Researcher: The target is a KH domain-containing protein from an unclassified Spiroplasma, possibly just one domain of it, and the binder is a nanobody.

Target sequence: MMNYINTVKILISPIVKDINNIQIRMLNENDNELEILIMTSDSDLARLIGKKGLIIDSICRLVNVKASREQKRIKVSLEAFNE

Starting design: DVQLVESGGGLVQAGGSLRVSCAASGRTSDIATMGWFRQAPGKEREFVAAIRWSNGRTYYADSVKGRFTISRDSAKNTVYLQMNSLKPEDTAVYYCAALNFATSPRFLTPDTMQYWGQGTQVTVSS

Predicted starting complex, target first:
């Protein structure tokens, strides 16, 4: 469980400008699905999404390669601070 | 990947109702958000409504709040848009769209959506 948060942090670190102000936490968990919340600034959120969602799609695909070994599916929520 | 197919568009009188549907196929387990955009002649494509798959939370554009309802059938990987109290201004091509992540409505734009359907025409006559 904690290693999924670390995996997401590693994957997003080269993309964002301020990794130290990003929060990553588990939002929901059930038997086979985990929802991870990433909280960022508006500009870092836009960077994480990318054009046509291509950046976040790649992140989700990579973390789910790891998750499938543990019979889990990871879903990601992206929110900005001061929503 | 994911294929989205809309159906249910048509011609309706002002004040009437219409329901459009969008069925997803392919890698549907990746879907985290599904929703609807629309494009009227001469205008840019705009957000209409979305539903977050994990908890059923819904979001609406201000122009349709109280008139439109988005819902889902998780077993069929299908979303519906019930459009009531239709106005001529609602005339547009309605596009189904999907994401493999969830985010706040202000980041649900044509530029951020990953998958699109072909669109279904809705025409509201006066």
């Amino acid at each position: 469980m904690m290693n999924y948060i670390n995996t997401v942090k590693i994957l997003i670190s080269p993309i964002v400008k301020d990794i130290n102000n990003i929060q990553i936490r588990m939002l929901n968990e059930n038997d086979n699905e985990l929802e991870i919340l990433i909280m960022t600034s508006d500009s870092d959120l836009a960077r994480l999404i990318g054009k046509k969602g291509l950046i976040i799609d790649s992140i989700c695909r990579l973390v789910n390669v790891k998750a499938s070994r543990e019979q889990k599916r990871i879903k990601v929520s992206l929110e900005a601070f001061n929503e | 990947d994911v294929q989205l197919v809309e159906s249910g568009g048509g011609l309706v009188q002002a004040g009437g109702s219409l329901r459009v549907s969008c069925a997803a196929s392919g890698r549907t387990s990746d879907i985290a958000t599904m929703g609807w955009f629309r494009q009227a002649p001469g205008k840019e494509r705009e957000f209409v409504a979305a539903i977050r798959w994990s908890n059923g939370r819904t979001y609406y554009a201000d122009s349709v709040k109280g008139r439109f309802t988005i819902s889902r059938d998780s077993a069929k990987n299908t979303v519906y848009l019930q459009m009531n109290s239709l106005k001529p201004e609602d005339t547009a091509v309605y596009y189904c769209a999907a994401l493999n992540f969830a985010t706040s409505p202000r980041f649900l734009t044509p530029d951020t959506m990953q998958y699109w359907g072909q669109g279904t025409q809705v025409t509201v006559s006066s």

How does the starting design sit?

Modeller: Structures and outcomes here are all computed, with no lab measurement behind them. Numbering runs sequentially along each chain, without an antibody scheme.

CDR3 makes most of the contact. The binder's A102 pairs backbone to backbone with the target's strand at V76 and L78, while F101 and F107 cover a hydrophobic patch around the target's I49. Salt bridges surround them: binder D1 to target R61, D30 to R73, R52 to E79, and R106 to D42 and E83. Each trial makes changes to the binder in the best design so far, the parent.

Researcher: What do D to Y at position 30 and F to V at position 107 do to predicted affinity?

Modeller: They lower it sharply, and no reliable pose emerges. Tyrosine cannot replace D30's salt bridge to the target's R73, and valine is probably too short to cover the target's D42, L45 and I49 as F107 does. Either could be responsible.

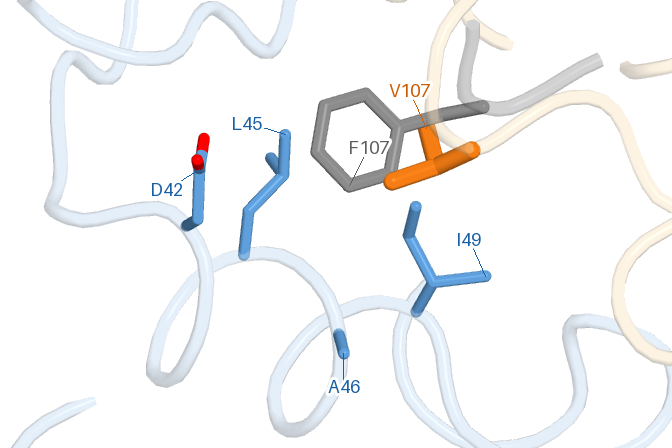
F to V at position 107 near target D42, L45, A46 and I49, with the old side chain gray, the new one orange and target residues blue. Each close-up shows one of several predicted models, with close polar atoms joined by dashes; the text follows the consensus of the predictions, so the two can differ.

Researcher: True or false: S to F at position 54 with T to K at position 103 would outperform the parent.

Modeller: False, it is predicted to fall far behind, with no trustworthy placement. S54 in CDR2 has no stable contact, but T103 rests on the target's L78 and hydrogen-bonds to its backbone. A long, charged lysine may not fit there, though the phenylalanine could also interfere.

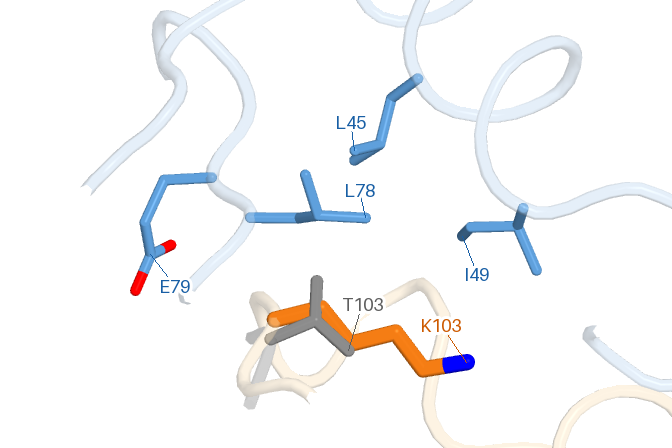
T to K at position 103, with target L45, I49, L78 and E79.

Researcher: Any binding penalty from F to H at position 101 and R to L at position 106?

Modeller: Yes, a predicted penalty. The more polar histidine keeps the target's I56 and finds C60 and the strand backbone, but leaves I49. Leucine touches the target's D42 without arginine's salt bridges. The pose shifts, and the binder's A102 loses its backbone bond to target L78, so the cause is hard to localise.

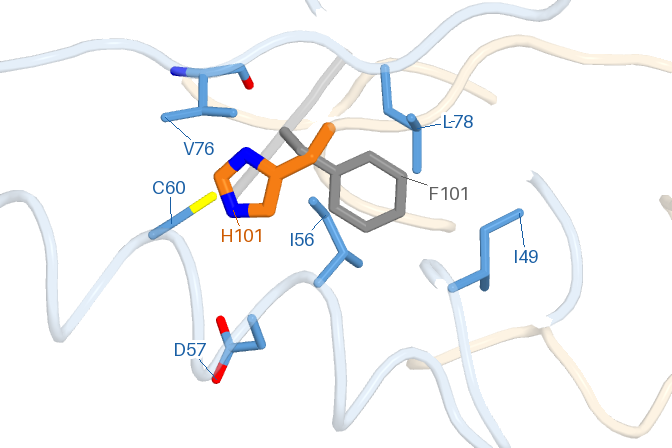
F to H at position 101, with target I49, I56, C60, V76 and L78.

Researcher: Should I expect R to S at position 52 and R to K at position 106 to boost binding?

Modeller: No, expect a decline. Serine gives up the salt bridge to the target's E79, and lysine holds D42 but no longer E83. Weaker charge pairing along this acidic side of the target is a plausible reason.

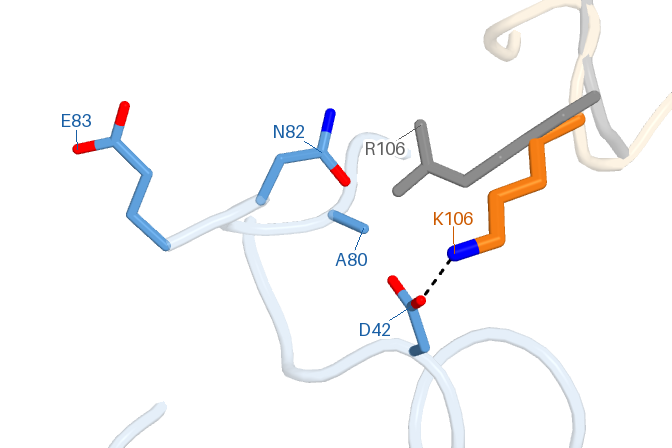
R to K at position 106, with target D42, A80, N82 and E83.

Researcher: What do D to S at position 30 and D to E at position 111 do to affinity?

Modeller: Nothing meaningful; predicted affinity holds steady. S30 only grazes the target's R73 and K75, so the salt bridge there seems dispensable. Position 111 bonds to the target's K52 through its backbone, which glutamate does equally well.

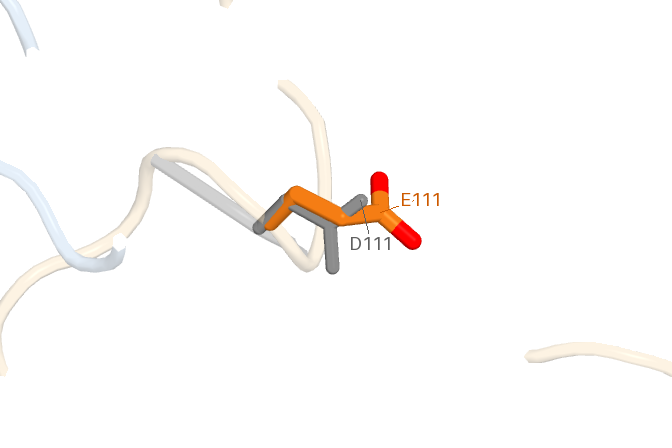
D to E at position 111, with no target residue near enough to draw.

Researcher: True or false: R to Y at position 106 with D to S at position 111 would beat the parent.

Modeller: False, it is expected to underperform. Serine preserves the backbone bond to the target's K52, whereas tyrosine loses the salt bridges to D42 and E83 and finds nothing in return. That makes position 106 the likelier cause.

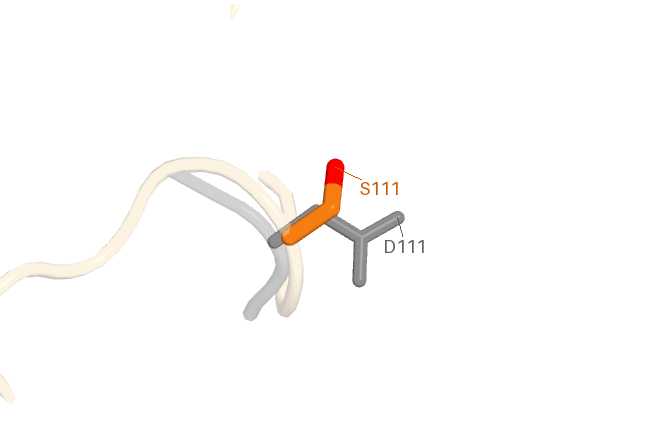
D to S at position 111, with no target residue near enough to draw.

Researcher: Any penalty from A to W at position 102 and T to K at position 103?

Modeller: Yes, a large predicted one, and the binder has no dependable pose. These residues lie against the target's strand from V76 to L78, where bulky side chains could prevent backbone pairing. K103 is common to this trial and an earlier collapse, but never appears alone.

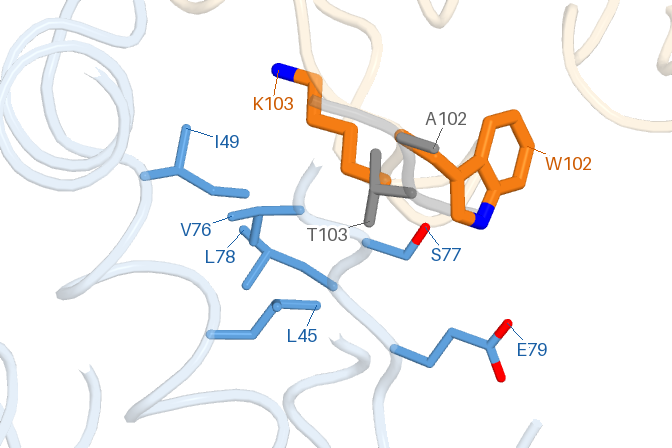
A to W at position 102 and T to K at position 103, with target V76, S77, L78 and E79.

Researcher: Should I expect a boost from D to P at position 30 and F to V at position 107?

Modeller: No, expect a steep decline, with no convincing complex. Proline removes the salt bridge to the target's R73 and may distort CDR1. Since serine is tolerated there, I suspect the lost ring over the target's L45 and I49 more.

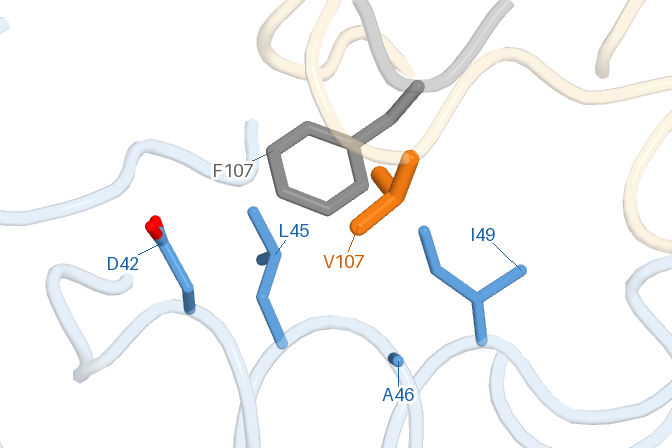
F to V at position 107, with target D42, L45, A46 and I49.

Researcher: What do S to D at position 104 and T to F at position 112 do to affinity?

Modeller: They leave it about level in the prediction. Phenylalanine extends threonine's contact with the target's I49 to A46 and G50, and its backbone bonds to G53. D104 only brushes the target's L78, and the binder's R106 lets go of E83. Gains and losses may cancel.

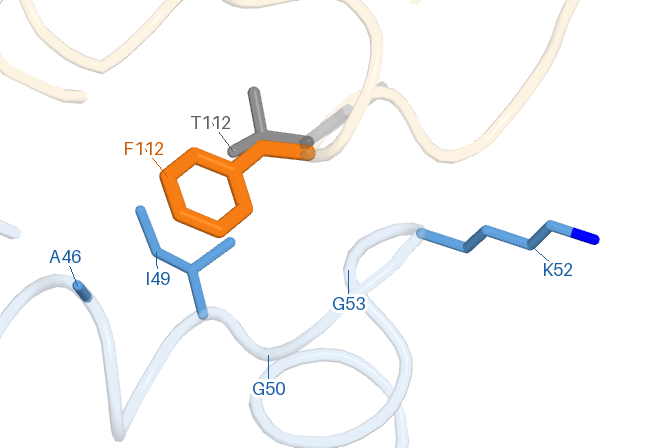
T to F at position 112, with target A46, I49, G50, K52 and G53.

Researcher: True or false: N to D at position 55 with A to S at position 102 would outperform the parent.

Modeller: True, it is predicted to bind better, and it becomes the parent. The contacts don't explain why. Position 55 has no lasting contact before or after, and S102, still small, keeps alanine's backbone pairing with the target's V76 and L78 and its packing on S77.

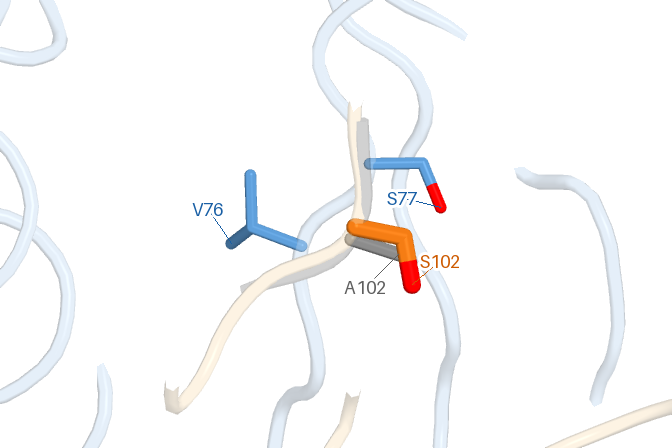
A to S at position 102, with target V76 and S77.

Researcher: Any penalty from F to V at position 107 and Q to Y at position 114?

Modeller: Yes, a heavy predicted penalty, with no settled pose. In the parent, Q114 hydrogen-bonds to the backbone of the target's G53, and F107 covers D42, L45, A46 and I49. V107 now accompanies a collapse with three different partners, which strongly suggests this site needs a larger side chain.

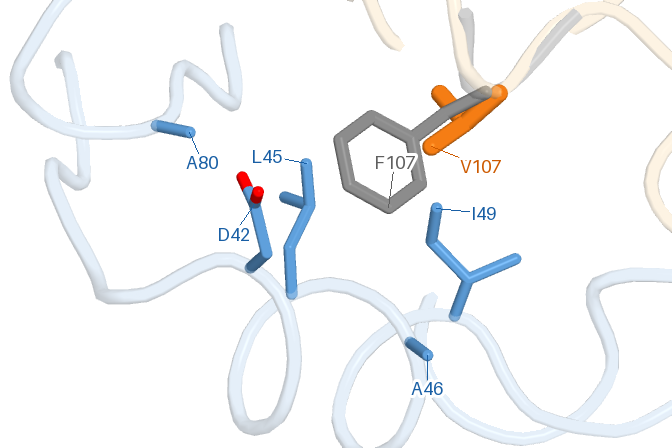
F to V at position 107, with target D42, L45, A46, I49 and A80.

Researcher: Should I expect A to L at position 32 and T to I at position 112 to boost binding?

Modeller: No, expect little change. L32 gains packing on the target's K75, and I112 keeps threonine's contacts with I49 and G53. The binder's F107 meanwhile slips off the target's A46 and I49, perhaps offsetting any gain.

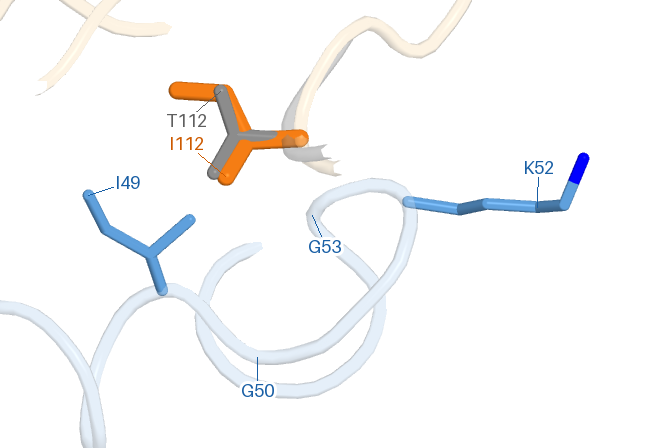
T to I at position 112, with target I49, G50, K52 and G53.

Researcher: What do D to R at position 30 and F to Y at position 107 do to affinity?

Modeller: They lower it, by prediction. D30 only skims the target in this parent, while arginine brings a positive charge against the target's R61. Tyrosine keeps a ring on the target's L45 and I49 and hydrogen-bonds to D42, but leaves A46. Repulsion is a reasonable suspect, though the hydroxyl may cost something too.

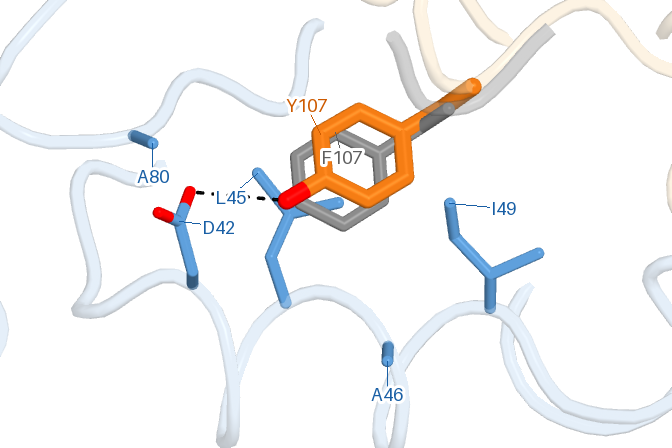
F to Y at position 107, with target D42, L45, A46 and I49.

Researcher: True or false: D to R at position 30 with A to L at position 32 would beat the parent.

Modeller: False, it is modelled as weaker. R30 sits near the target's R61 and R73, and the binder's S29 loses its backbone bond to K75. L32 packs on K75 just as in the earlier tie, which points to arginine being a poor match for this basic patch.

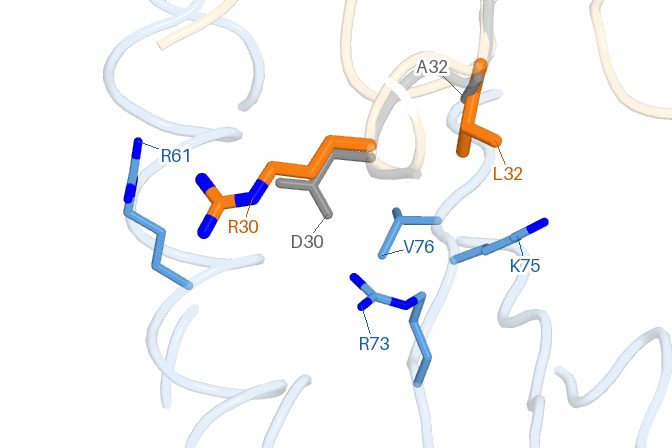
D to R at position 30 and A to L at position 32, with target R61, R73, K75 and V76.

Researcher: Any penalty from S to E at position 104 and T to I at position 112?

Modeller: None; it's a predicted bonus, and this is the new parent. Glutamate trades serine's hydrogen bonds with the target's E79 and E83 for one to A80's backbone, and packs on E79 despite their like charges. I112 keeps the target's I49 and G53. The binder's R52 loses its salt bridge and F107 some packing, so the contacts don't readily account for the gain.

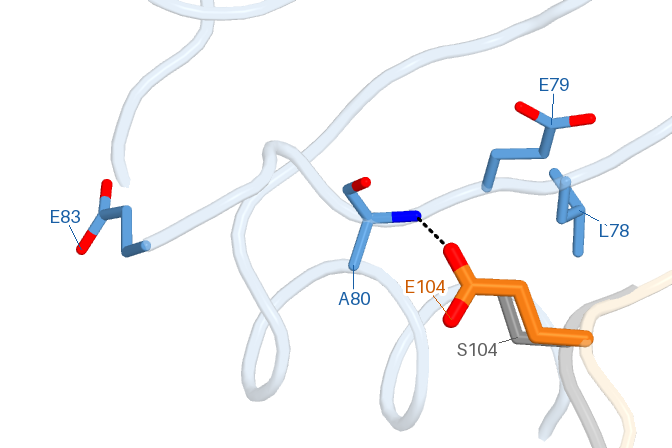
S to E at position 104, with target L78, E79, A80 and E83.

Researcher: Should I expect a boost from S to N at position 29 and R to E at position 106?

Modeller: No, expect a drop. Asparagine keeps the backbone bond to the target's K75 but loses serine's hydrogen bond to R73. Glutamate forfeits the salt bridge to the target's D42, which would tend to repel it, and the binder's T103 stops packing on L78. The charge reversal probably matters more.

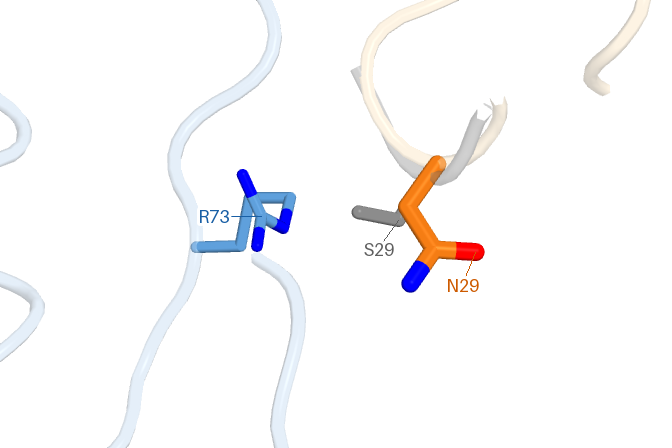
S to N at position 29, with target R73.

Researcher: What do S to D at position 102 and Y to F at position 115 do to affinity?

Modeller: They cut the predicted affinity severely. D102 keeps the strand pairing but places a negative charge near the target's E35. Position 115 loses only a glancing touch on the target's R61, so I infer that the aspartate is the main problem.

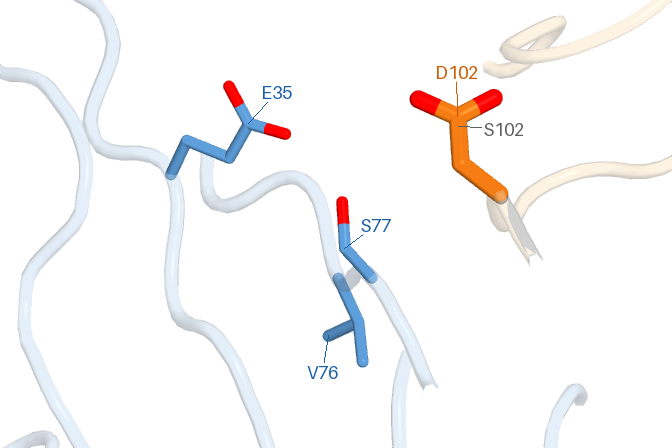
S to D at position 102, with target E35, V76 and S77.

Researcher: True or false: E to V at position 104 with Q to R at position 114 would outperform the parent.

Modeller: True, stronger binding is predicted, and both changes carry forward. Valine makes little contact but removes the negative charge beside the target's E79. The binder's R52 regains its salt bridge there and bonds to S77, while binder S54 reaches target E35. R114 exchanges glutamine's bond to the target's G53 for a salt bridge with D57, despite the nearby R61. Better charge matching may outweigh the binder's lost contacts from F101 to I49 and from D111 to K52.

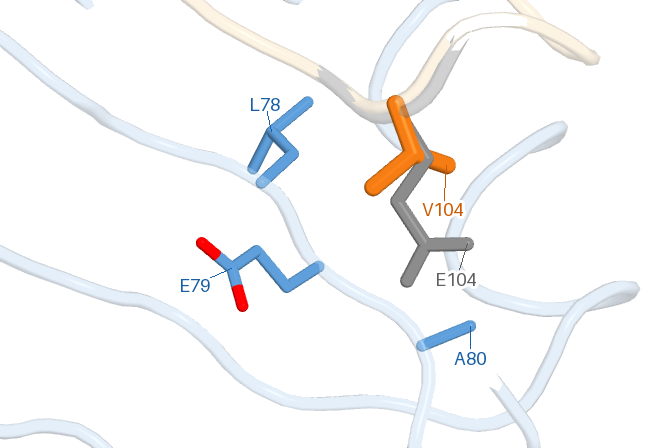
E to V at position 104, with target L78, E79 and A80.

Researcher: Any penalty from R to Y at position 52 and I to T at position 112?

Modeller: Yes, the prediction shows a penalty. Tyrosine loses arginine's hold on the target's S77 and E79, and the binder's S54 and R57 also release E35 and E79. Threonine keeps the target's I49 but replaces packing on K52 and G53 with a backbone bond to G53. The unravelling of CDR2's contacts seems the likelier cause.

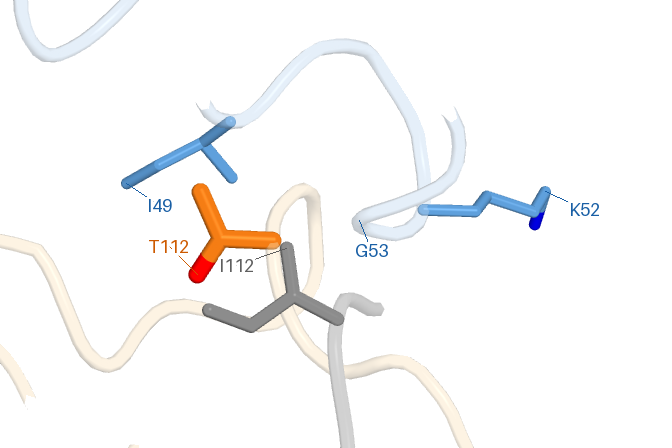
I to T at position 112, with target I49, K52 and G53.

Researcher: Which design is best overall?

Modeller: The one carrying D55, S102, V104, I112 and R114. It is predicted to bind far better than the start, with a confidently modelled interface.

Final sequence: DVQLVESGGGLVQAGGSLRVSCAASGRTSDIATMGWFRQAPGKEREFVAAIRWSDGRTYYADSVKGRFTISRDSAKNTVYLQMNSLKPEDTAVYYCAALNFSTVPRFLTPDIMRYWGQGTQVTVSS

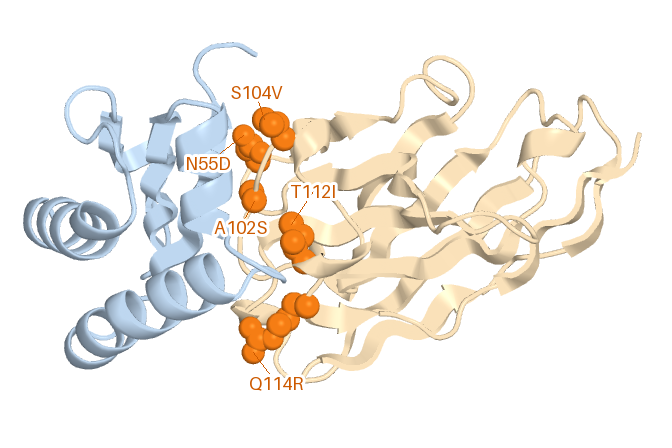
The whole final complex, with the target pale blue, the binder pale orange and side chains that differ from the start as orange spheres.

Researcher: What does this target want from a binder?

Modeller: Changes come in pairs, so single-position preferences are inferences. The predictions favor a CDR3 that pairs with the target's strand at V76 to L78, using a small, uncharged residue at 102 and threonine at 103. They favor phenylalanine at 101 against the target's I56 and L78, and at 107 over L45 and I49. Position 112 accepts several side chains beside I49, with isoleucine in the best design.

Around that core, they favor arginines at binder positions 52, 106 and 114, facing the target's E79, D42 and D57, and aspartate or serine at 30 near its R73. Position 111 contacts the target through its backbone and seems permissive. They disfavor valine at 107, lysine at 103, tryptophan or aspartate at 102, arginine at 30, and giving up the arginine at 52 or 106.